Biochemist: How can a small helical binder cover a patch where greasy side chains lie among backbone groups that need hydrogen-bond partners? The target is the chemotaxis protein CheW: MASNLSIKSGETALFYGNAKPAPPDQPSSDSTLAQQQQFLRLNISPETVALLPIKEISEVLNISTEQITPMPYMSPWIMGTHNWQGNILWLIDLGYLIGLQPLGQQVSASSYTAAILQFRFPNSNQAVGVVVNQVGNIERLNINSIQPPSLSPDNKELAKLLQGYWLKSEQELLAVLKPDALVQAISQPKN

The starting minibinder is: NSILFQFKLLVNWLQYEEIKEKFEKVIDKLEEVYDRDDLGPEDYAEIREYEQQLYSLFNELAALR

This is the structural model for those sequences.
């Protein structure tokens, strides 16, 4: 059967990025288990899938279009704000940020999926919602298997965000995002 | 400090100079209060007032749609 892509929608999230002790790992055998990390699949568009370390994601929300307040005069990849737990949650169109079409032009949707990141800035932490087409399964991979990015990338915006690529199968190459680069791209003035 | 930083991010994203300057003026006042020695209750009252001004500007911006 297909993968487990079932994620509860609404105000309750399926994932917590809070620091929980991991269960004890089994003794290593053929590979270094200390190099295994969990990543969340982010289906940025029907054709673009990226991975982000799951420890960087505190929650996954489904937000109805009516719950998004558009904000005029903002960088074009700012979708708007959501009132979340009494606070402003900024919503970032990740696909648009990396040069794809705006998500609202790609899909006709009554709601959007947002992965909530806690961005660590020098003077503060800030929650930001990174909006994607869908959030998929958790992938467990050896970070040493991540292949470096191209020296001459076609998509310069995506390239700034890459740790590299992970070849999961002959037909599935996944972009592995670097959280610090994502924070930097979102925080930069003027775009 | 998190409210201050949130609005500093907003200023980085904002593409309209007149409105950006309104946010920057309040941010500058708020930073000046945080830079004072030995903050007391009167200073925290000023901080809350400037934070309310930032939220008021935010609501004005959102209404321009």
């Amino acid at each position: 059967m297909a993968s487990n892509l079932s994620i509860k929608s609404g105000e309750t999230a399926l994932f917590y990025g809070n620091a929980k002790p991991a269960p004890p790992d089994q003794p290593s055998s053929d590979s270094t288990l200390a190099q295994q990390q969990q990543f969340l699949r982010l289906n940025i568009s029907p054709e673009t899938v990226a991975l982000l370390p799951i420890k960087e994601i505190s929650e996954v929300l489904n937000i109805s279009t009516e719950q998004i307040t558009p904000m005029p005069y903002m960088s074009p990849w700012i979708m708007g704000t959501h009132n979340w737990q009494g606070n402003i949650l900024w919503l970032i169109d990740l696909g648009y940020l990396i040069g794809l079409q705006p998500l609202g032009q790609q899909v006709s949707a009554s709601s959007y999926t947002a992965a909530i990141l806690q961005f660590r800035f020098p003077n503060s932490n800030q929650a930001v919602g990174v909006v994607v087409n869908q959030v998929g399964n958790i992938e467990r991979l050896n970070i040493n298997s991540i292949q470096p990015p191209s020296l001459s990338p076609d998509n310069k915006e995506l390239a700034k965000l890459l740790q590299g690529y992970w070849l999961k199968s002959e037909q599935e190459l996944l972009a592995v995002l670097k959280p610090d680069a994502l924070v930097q791209a979102i925080s930069q003035p003027k775009n | 400090n998190s409210i201050l930083f949130q609005f500093k991010l907003l200023v980085n994203w904002l593409q309209y100079e007149e409105i950006k300057e309104k946010f920057e003026k309040v941010i500058d006042k708020l930073e000046e209060v945080y830079d004072r020695d030995d903050l007391g209750p009167e200073d925290y009252a000023e901080i809350r007032e400037y934070e309310q001004q930032l939220y008021s500007l935010f609501n004005e911006l959102a209404a321009l749609r």

Structural biologist: It has to bury nonpolar surface while compensating polar groups for the water they lose. Its first and third helices, and the loop after the first, supply most of the contacts. All structures and outcomes here are predicted, not measured. The binder ends at residue 65, so higher numbers always belong to CheW.

Biochemist: What happens on changing tryptophan 13 to serine, in the first helix?

Structural biologist: Predicted affinity decreases sharply. Trp13 lies against CheW's Met74, Trp77, Ile78 and Trp90 and hydrogen-bonds to the Ile186 backbone. Serine keeps only a main-chain bond with Ser75, probably leaving that hydrophobic pocket unfilled. The starting design remains our reference, the best so far, on which each new design is built.

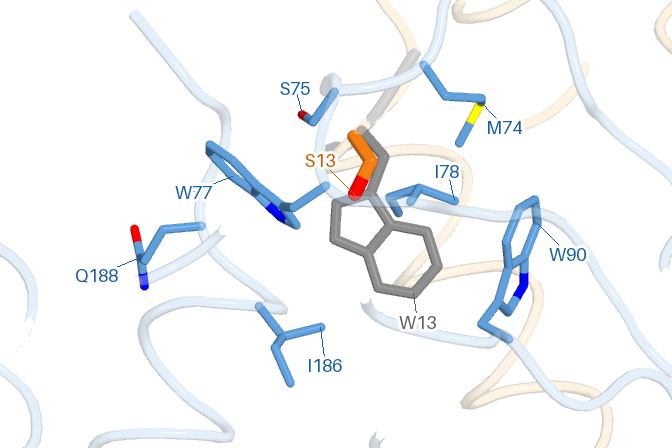
Tryptophan 13 to serine near Met74, Trp77, Ile78 and Trp90, with the old side chain gray, the new one orange and target residues blue. In every panel, a dashed line is a polar contact in that particular model; the description keeps to bonds found in a majority of the models.

Biochemist: And glutamine 6 to valine, tryptophan 13 to lysine and arginine 65 to isoleucine?

Structural biologist: These are predicted to impair binding severely. In the reference, Gln6 in the first helix meets CheW's Ile88, and terminal Arg65 grazes Pro72. The variant has no reliable placement. A charge in the tryptophan's pocket is a plausible cause, but the changes cannot be separated.

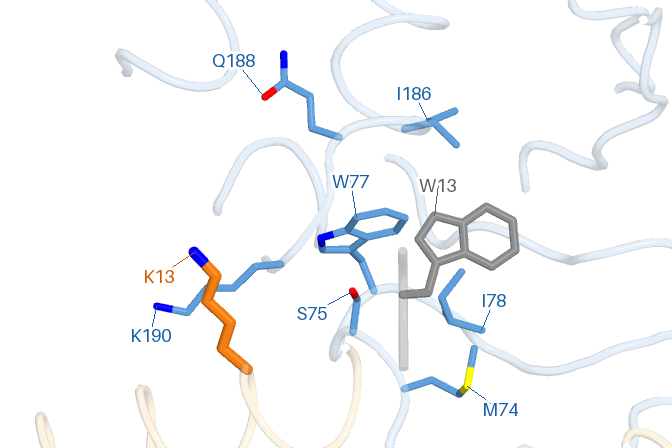
Tryptophan 13 to lysine, overlaid on the reference pose near target Met74, Trp77 and Ile186.

Biochemist: What about leucine 14 to lysine, in the loop?

Structural biologist: The modelled interaction gets much weaker. Leu14 rests against CheW's Tyr73, whereas the lysine variant cannot be positioned with confidence. I infer that this aromatic surface prefers a nonpolar neighbour to a charged one.

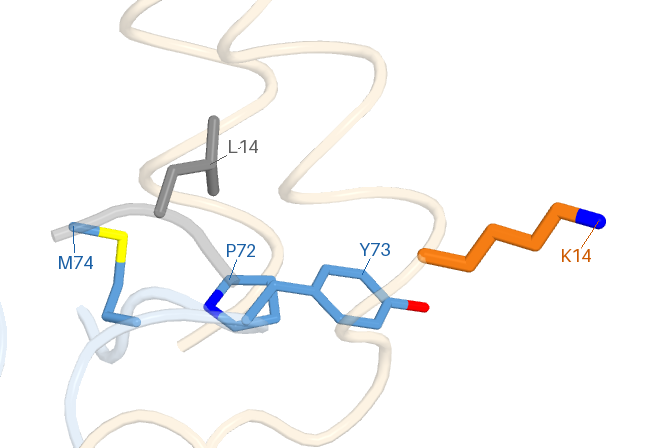
Leucine 14 to lysine, overlaid on the reference pose beside target Pro72, Tyr73 and Met74.

Biochemist: Suppose we change tyrosine 55 to tryptophan, phenylalanine 58 to leucine and arginine 65 to leucine?

Structural biologist: Predicted affinity decreases greatly. In the reference's third helix, Tyr55 touches CheW's Ile88, while Phe58 spans Met71, Thr81, Ile88 and Trp90. No dependable arrangement emerges for the variant, so contacts cannot identify the responsible change.

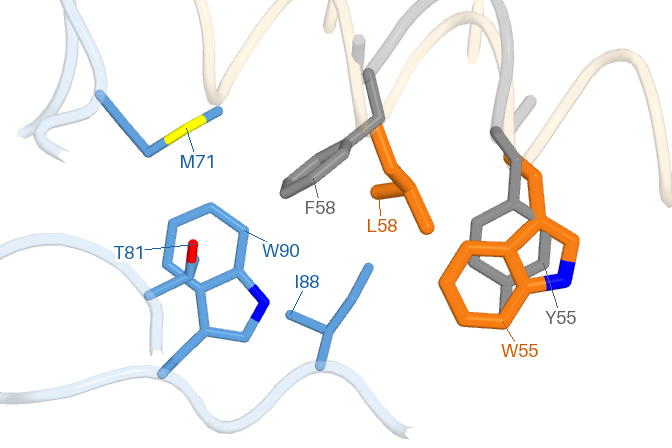
Phenylalanine 58 to leucine and tyrosine 55 to tryptophan, overlaid on the reference pose near target Met71, Ile88 and Trp90.

Biochemist: How about isoleucine 3 to threonine with glutamine 15 to glutamate?

Structural biologist: The pair is predicted to improve binding. Position 3, in the first helix, has no stable target contact before or after. In the loop, Glu15 preserves the main-chain bond with CheW's Tyr73 and contact with Met74, but loses the packing against Tyr73. Target Pro189 now meets Trp13 instead of Asn12. These differences do not clearly explain the gain. Both changes enter the reference.

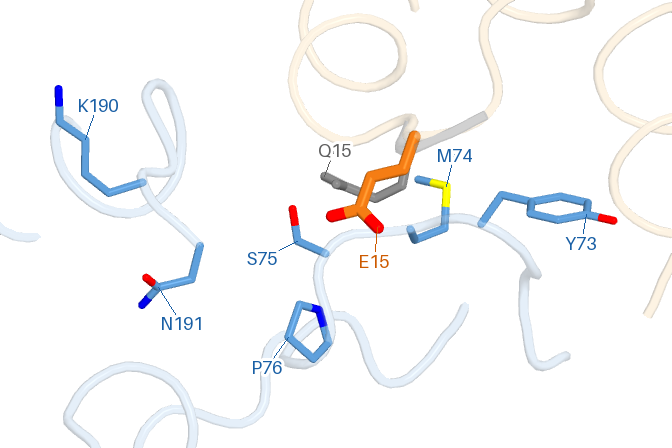
Glutamine 15 to glutamate beside target Tyr73, Met74 and Lys190.

Biochemist: What follows from leucine 10 to methionine, tryptophan 13 to methionine and arginine 65 to tyrosine?

Structural biologist: A large decrease in predicted affinity. In the reference, Leu10 in the first helix contacts CheW's Trp90, Trp13 fills its pocket, and Arg65 lies along Thr69, Pro70 and Pro72. The variant's placement is uncertain. Flexible methionines may reproduce the original shapes poorly, though no change is isolated here.

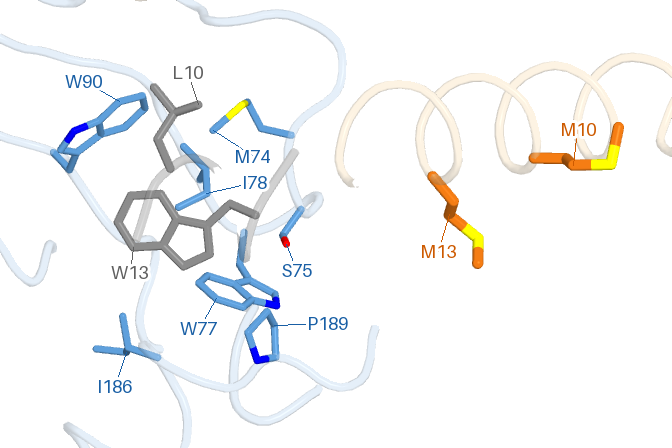
Tryptophan 13 and leucine 10 each to methionine, overlaid on the reference pose near target Met74, Ile78 and Trp90.

Biochemist: And asparagine 12 to glutamine, tyrosine 55 to glutamine and phenylalanine 58 to leucine?

Structural biologist: The modelled interaction gets stronger. Gln12, in the first helix, gives up a hydrogen bond to CheW's Ser187 backbone, Gln55 only brushes Ile88, and Leu58 retains Met71 and Ile88. Elsewhere, binder Phe5 gains Phe119, and Gln6 gains hydrogen bonds with the backbone and side chain of Trp90. Perhaps less bulk on the third helix lets the first settle better. All three changes join the reference.

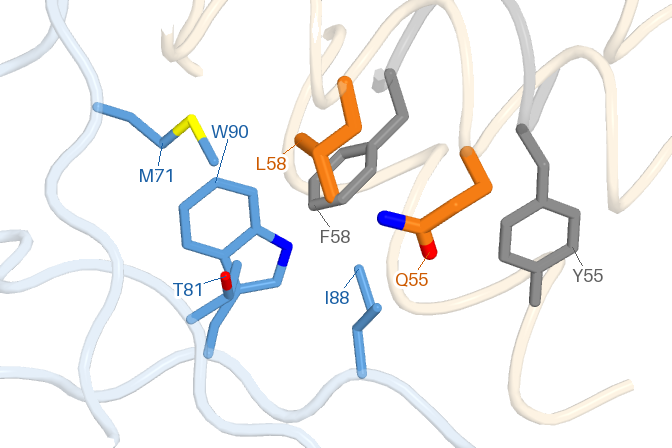
Phenylalanine 58 to leucine and tyrosine 55 to glutamine near target Met71, Thr81, Ile88 and Trp90.

Biochemist: What does tryptophan 13 to arginine do?

Structural biologist: It is predicted to impair binding greatly. The reference indole sits among CheW's Met74, Ile78, Trp90, Ile92 and Pro189, while the variant finds no trustworthy pose. Arginine can also donate hydrogen bonds, but its charge is probably costly in these oily surroundings.

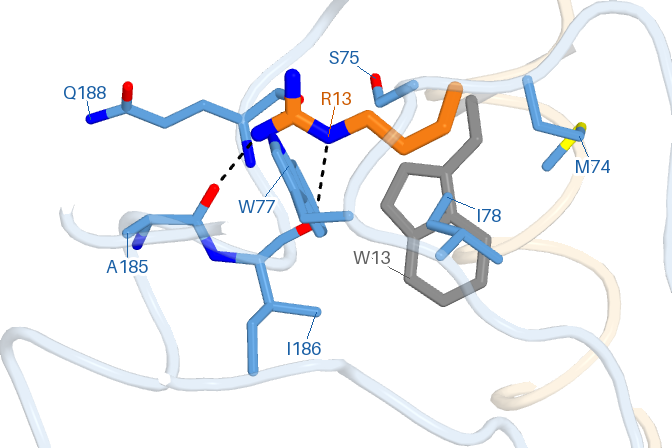
Tryptophan 13 to arginine near target Met74, Trp77, Ile78 and Ile186.

Biochemist: Consider phenylalanine 5 to valine, leucine 10 to isoleucine and alanine 62 to asparagine.

Structural biologist: Predicted affinity decreases steeply. In the first helix, Val5 exchanges CheW's Phe119, Gln126 and Ala127 for Phe121, and Ile10 keeps Trp90 but loses Met74. In the third, Asn62 only skims Met71, against which alanine sits snugly. Binder Gln6 also loses its hydrogen bonds to Trp90 and Ala127. The beta-branched replacements may fit the helix poorly, but their share is unresolved.

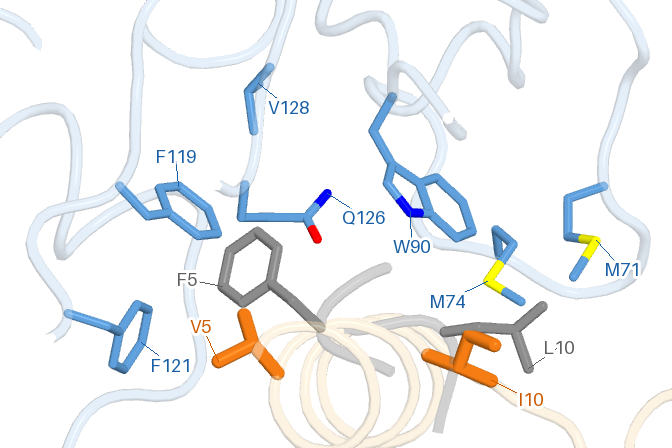
Phenylalanine 5 to valine and leucine 10 to isoleucine near target Met74, Trp90, Phe119 and Phe121.

Biochemist: And leucine 10 to methionine alone?

Structural biologist: The modelled interaction gets far weaker. Methionine still touches CheW's Met74 and Trp90, but binder Gln6 loses its hydrogen bonds with Trp90, and Phe5 loses Phe119. Leucine's shape may hold the helix where those contacts can form, which similar hydrophobicity does not guarantee.

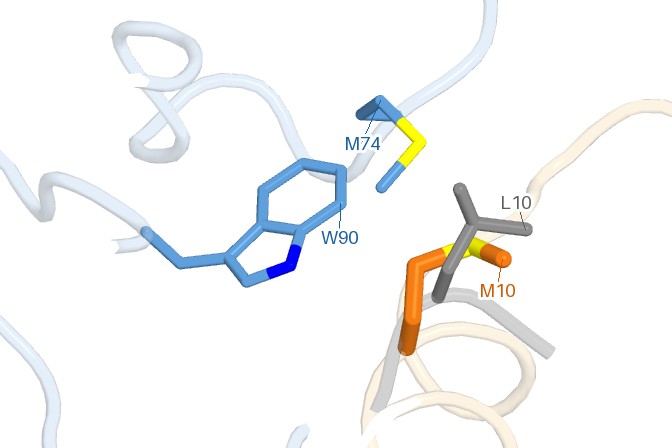
Leucine 10 to methionine beside target Met74 and Trp90.

Biochemist: What about tryptophan 13 to leucine with glutamate 15 to isoleucine?

Structural biologist: Together they are predicted to impair binding severely. The new contacts cannot be assigned reliably, including whether position 15 keeps its main-chain bond with CheW's Tyr73. Leucine is smaller than tryptophan and has no side-chain donor for the Ile186 backbone, which may contribute.

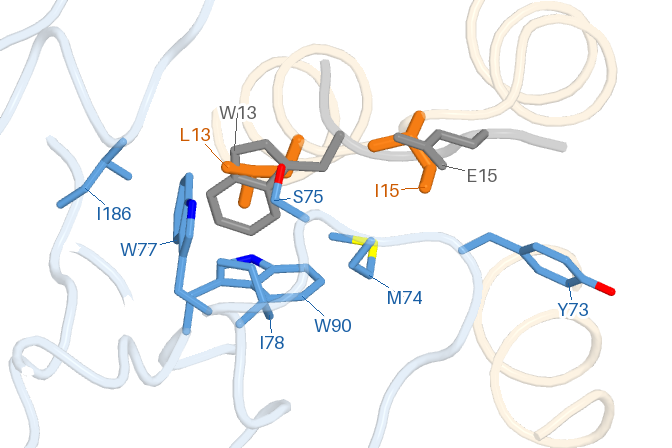
Tryptophan 13 to leucine and glutamate 15 to isoleucine near target Tyr73, Met74, Trp90 and Ile186.

Biochemist: How does tyrosine 16 to histidine fare, in the loop?

Structural biologist: Predicted affinity increases. Either ring lies against CheW's Tyr73, but with histidine, binder Ile19 and Leu61 reach that tyrosine too. The smaller ring may let the second and third helices close around it. This design becomes the reference.

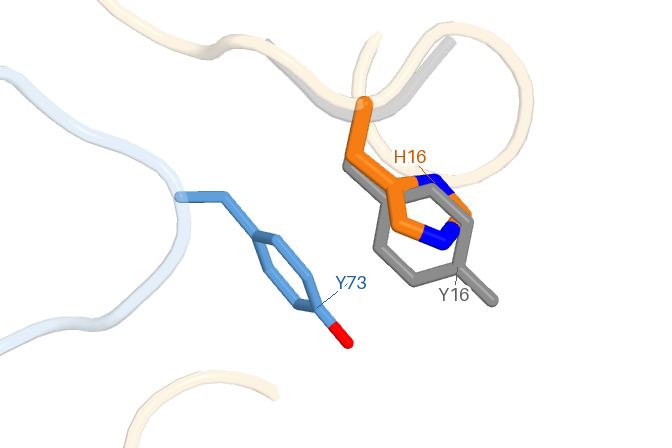
Tyrosine 16 to histidine beside target Tyr73.

Biochemist: Suppose we combine glutamine 6 to phenylalanine, leucine 10 to tryptophan and tryptophan 13 to methionine?

Structural biologist: The modelled interaction gets much weaker, and the binder adopts a different pose. Phe6 meets CheW's Met74, Trp90 and Ile186 without glutamine's hydrogen bonds. Trp10 leaves Trp90 for Met71 and the Pro72 backbone, while Met13 sits outside the pocket, against Tyr73. The added aromatics apparently cannot replace the original fit.

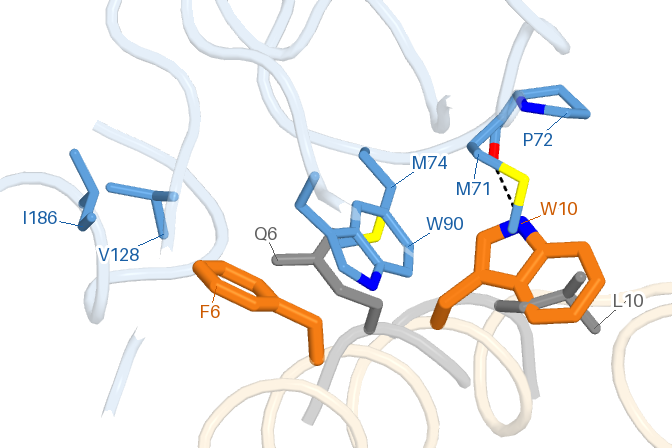
Glutamine 6 to phenylalanine and leucine 10 to tryptophan near target Met71, Met74 and Trp90, with the old binder overlaid on the new pose.

Biochemist: And tryptophan 13 to valine with glutamate 15 to tyrosine?

Structural biologist: Predicted affinity decreases sharply. Val13 reaches CheW's Ile78 and Ile186 but loses Met74, Trp90, Ile92, Pro189 and the indole's hydrogen bond. Tyr15 preserves the Tyr73 contacts and adds Met74. An underfilled pocket seems the likelier cause, although the changes come together.

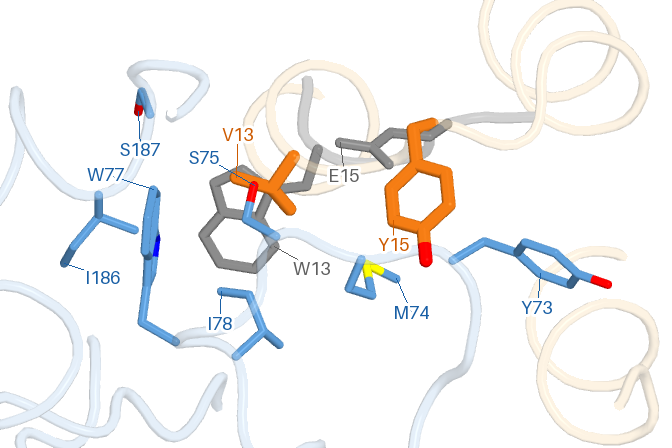
Tryptophan 13 to valine and glutamate 15 to tyrosine near target Tyr73, Met74, Ile78 and Ile186.

Biochemist: Near the chain ends, what of asparagine 1 to serine, alanine 62 to valine and arginine 65 to isoleucine?

Structural biologist: This combination is predicted to impair binding greatly. Ser1 loses a glancing contact with CheW's Gln126, while Val62 adds Thr69 and Ile65 adds Met71. However, hydrogen bonds from binder Thr3 to Asn87 and from Gln6 to the Trp90 backbone disappear. Extra packing at one end may disturb the fit elsewhere.

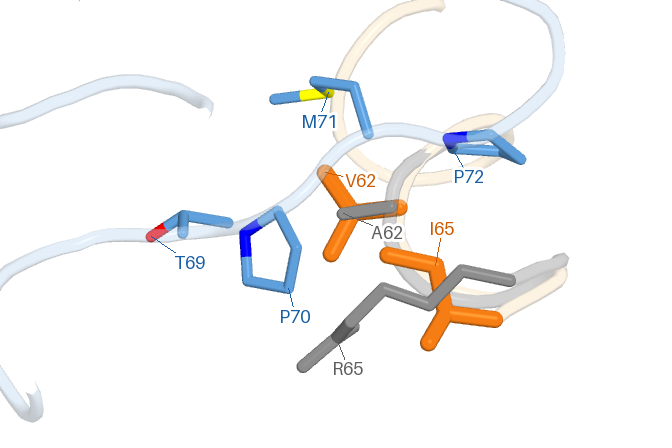
Alanine 62 to valine and arginine 65 to isoleucine beside target Thr69, Pro70, Met71 and Pro72.

Biochemist: What happens with leucine 9 to tyrosine and glutamine 55 to glutamate?

Structural biologist: The modelled interaction gets far weaker. In the first helix, Tyr9 keeps CheW's Ser187 but trades Trp90 for Phe121, and binder Phe5 loses Phe119 and Ala127. Glu55 loses its light touch on Ile88. The larger ring may crowd the helix, though the new charge could also matter.

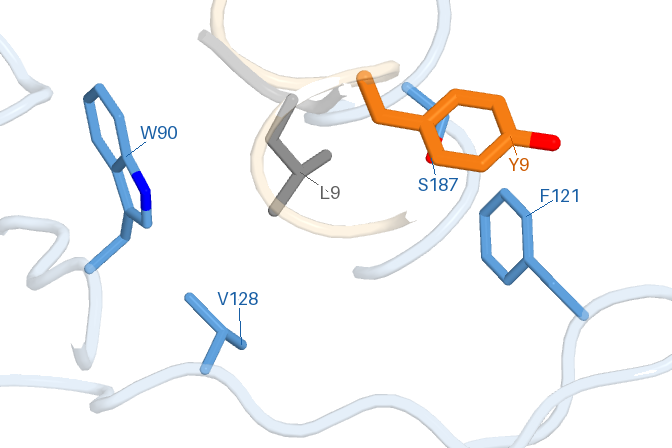
Leucine 9 to tyrosine near target Trp90, Phe121, Val128 and Ser187.

Biochemist: And glutamine 6 to tryptophan?

Structural biologist: Predicted affinity decreases greatly, and the pose shifts. Trp6 lies against CheW's Trp90, Val128 and Ile186, but the hydrogen bonds to the Trp90 and Ala127 backbones vanish. Those strand positions probably suit a slim amide, which both donates and accepts, better than a bulky indole.

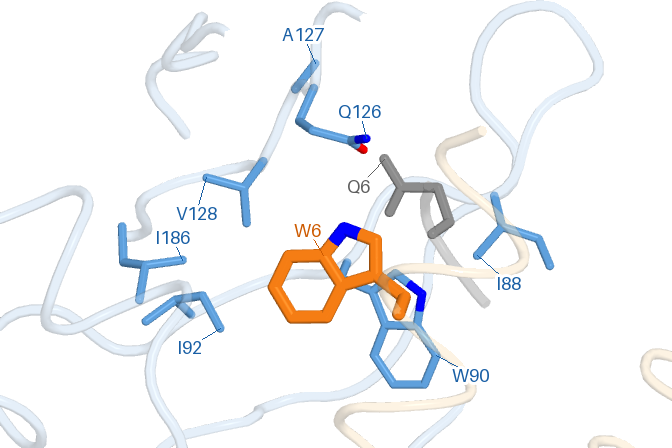
Glutamine 6 to tryptophan near target Trp90, Ala127, Val128 and Ile186.

Biochemist: Which design is best overall?

Structural biologist: The one combining isoleucine 3 to threonine, asparagine 12 to glutamine, glutamine 15 to glutamate, tyrosine 16 to histidine, tyrosine 55 to glutamine and phenylalanine 58 to leucine. Its predicted affinity is far above the starting design's, and its interface is modelled with confidence: NSTLFQFKLLVQWLEHEEIKEKFEKVIDKLEEVYDRDDLGPEDYAEIREYEQQLQSLLNELAALR

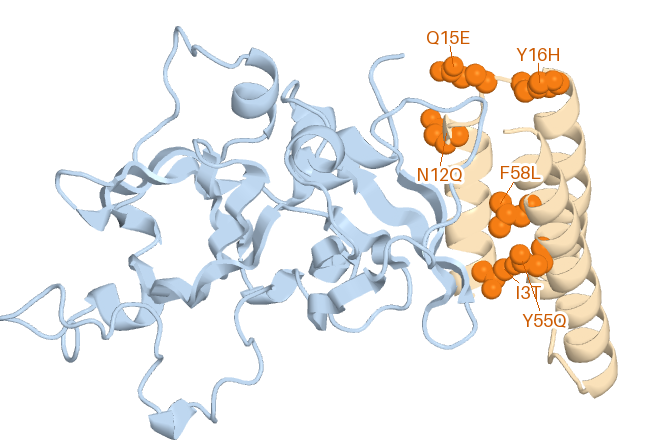
The final complex, with the target pale blue, the binder pale orange and side chains that differ from the start as orange spheres.

Biochemist: So what does CheW want from a binder?

Structural biologist: The predictions favor a first helix with Trp13 filling the hydrophobic pocket and bonding to the target's Ile186 backbone, Leu10 against Met74 and Trp90, and the Gln6 amide pairing with the Trp90 and Ala127 backbones. Binder Phe5 and Leu9 add nonpolar contacts, though their importance is not isolated.

Around target Tyr73, they favor nonpolar Leu14 and compact His16, supported by Ile19, Leu61 and the main chain of residue 15. On the third helix, Leu58 and Ala62 cover target Met71, with evidence only from combined changes. The predictions argue against smaller or charged residues at binder position 13, lysine at 14, methionine at 10, aromatics at 6, and added hydrophobic contact that comes at the expense of hydrogen bonds to the target's backbone.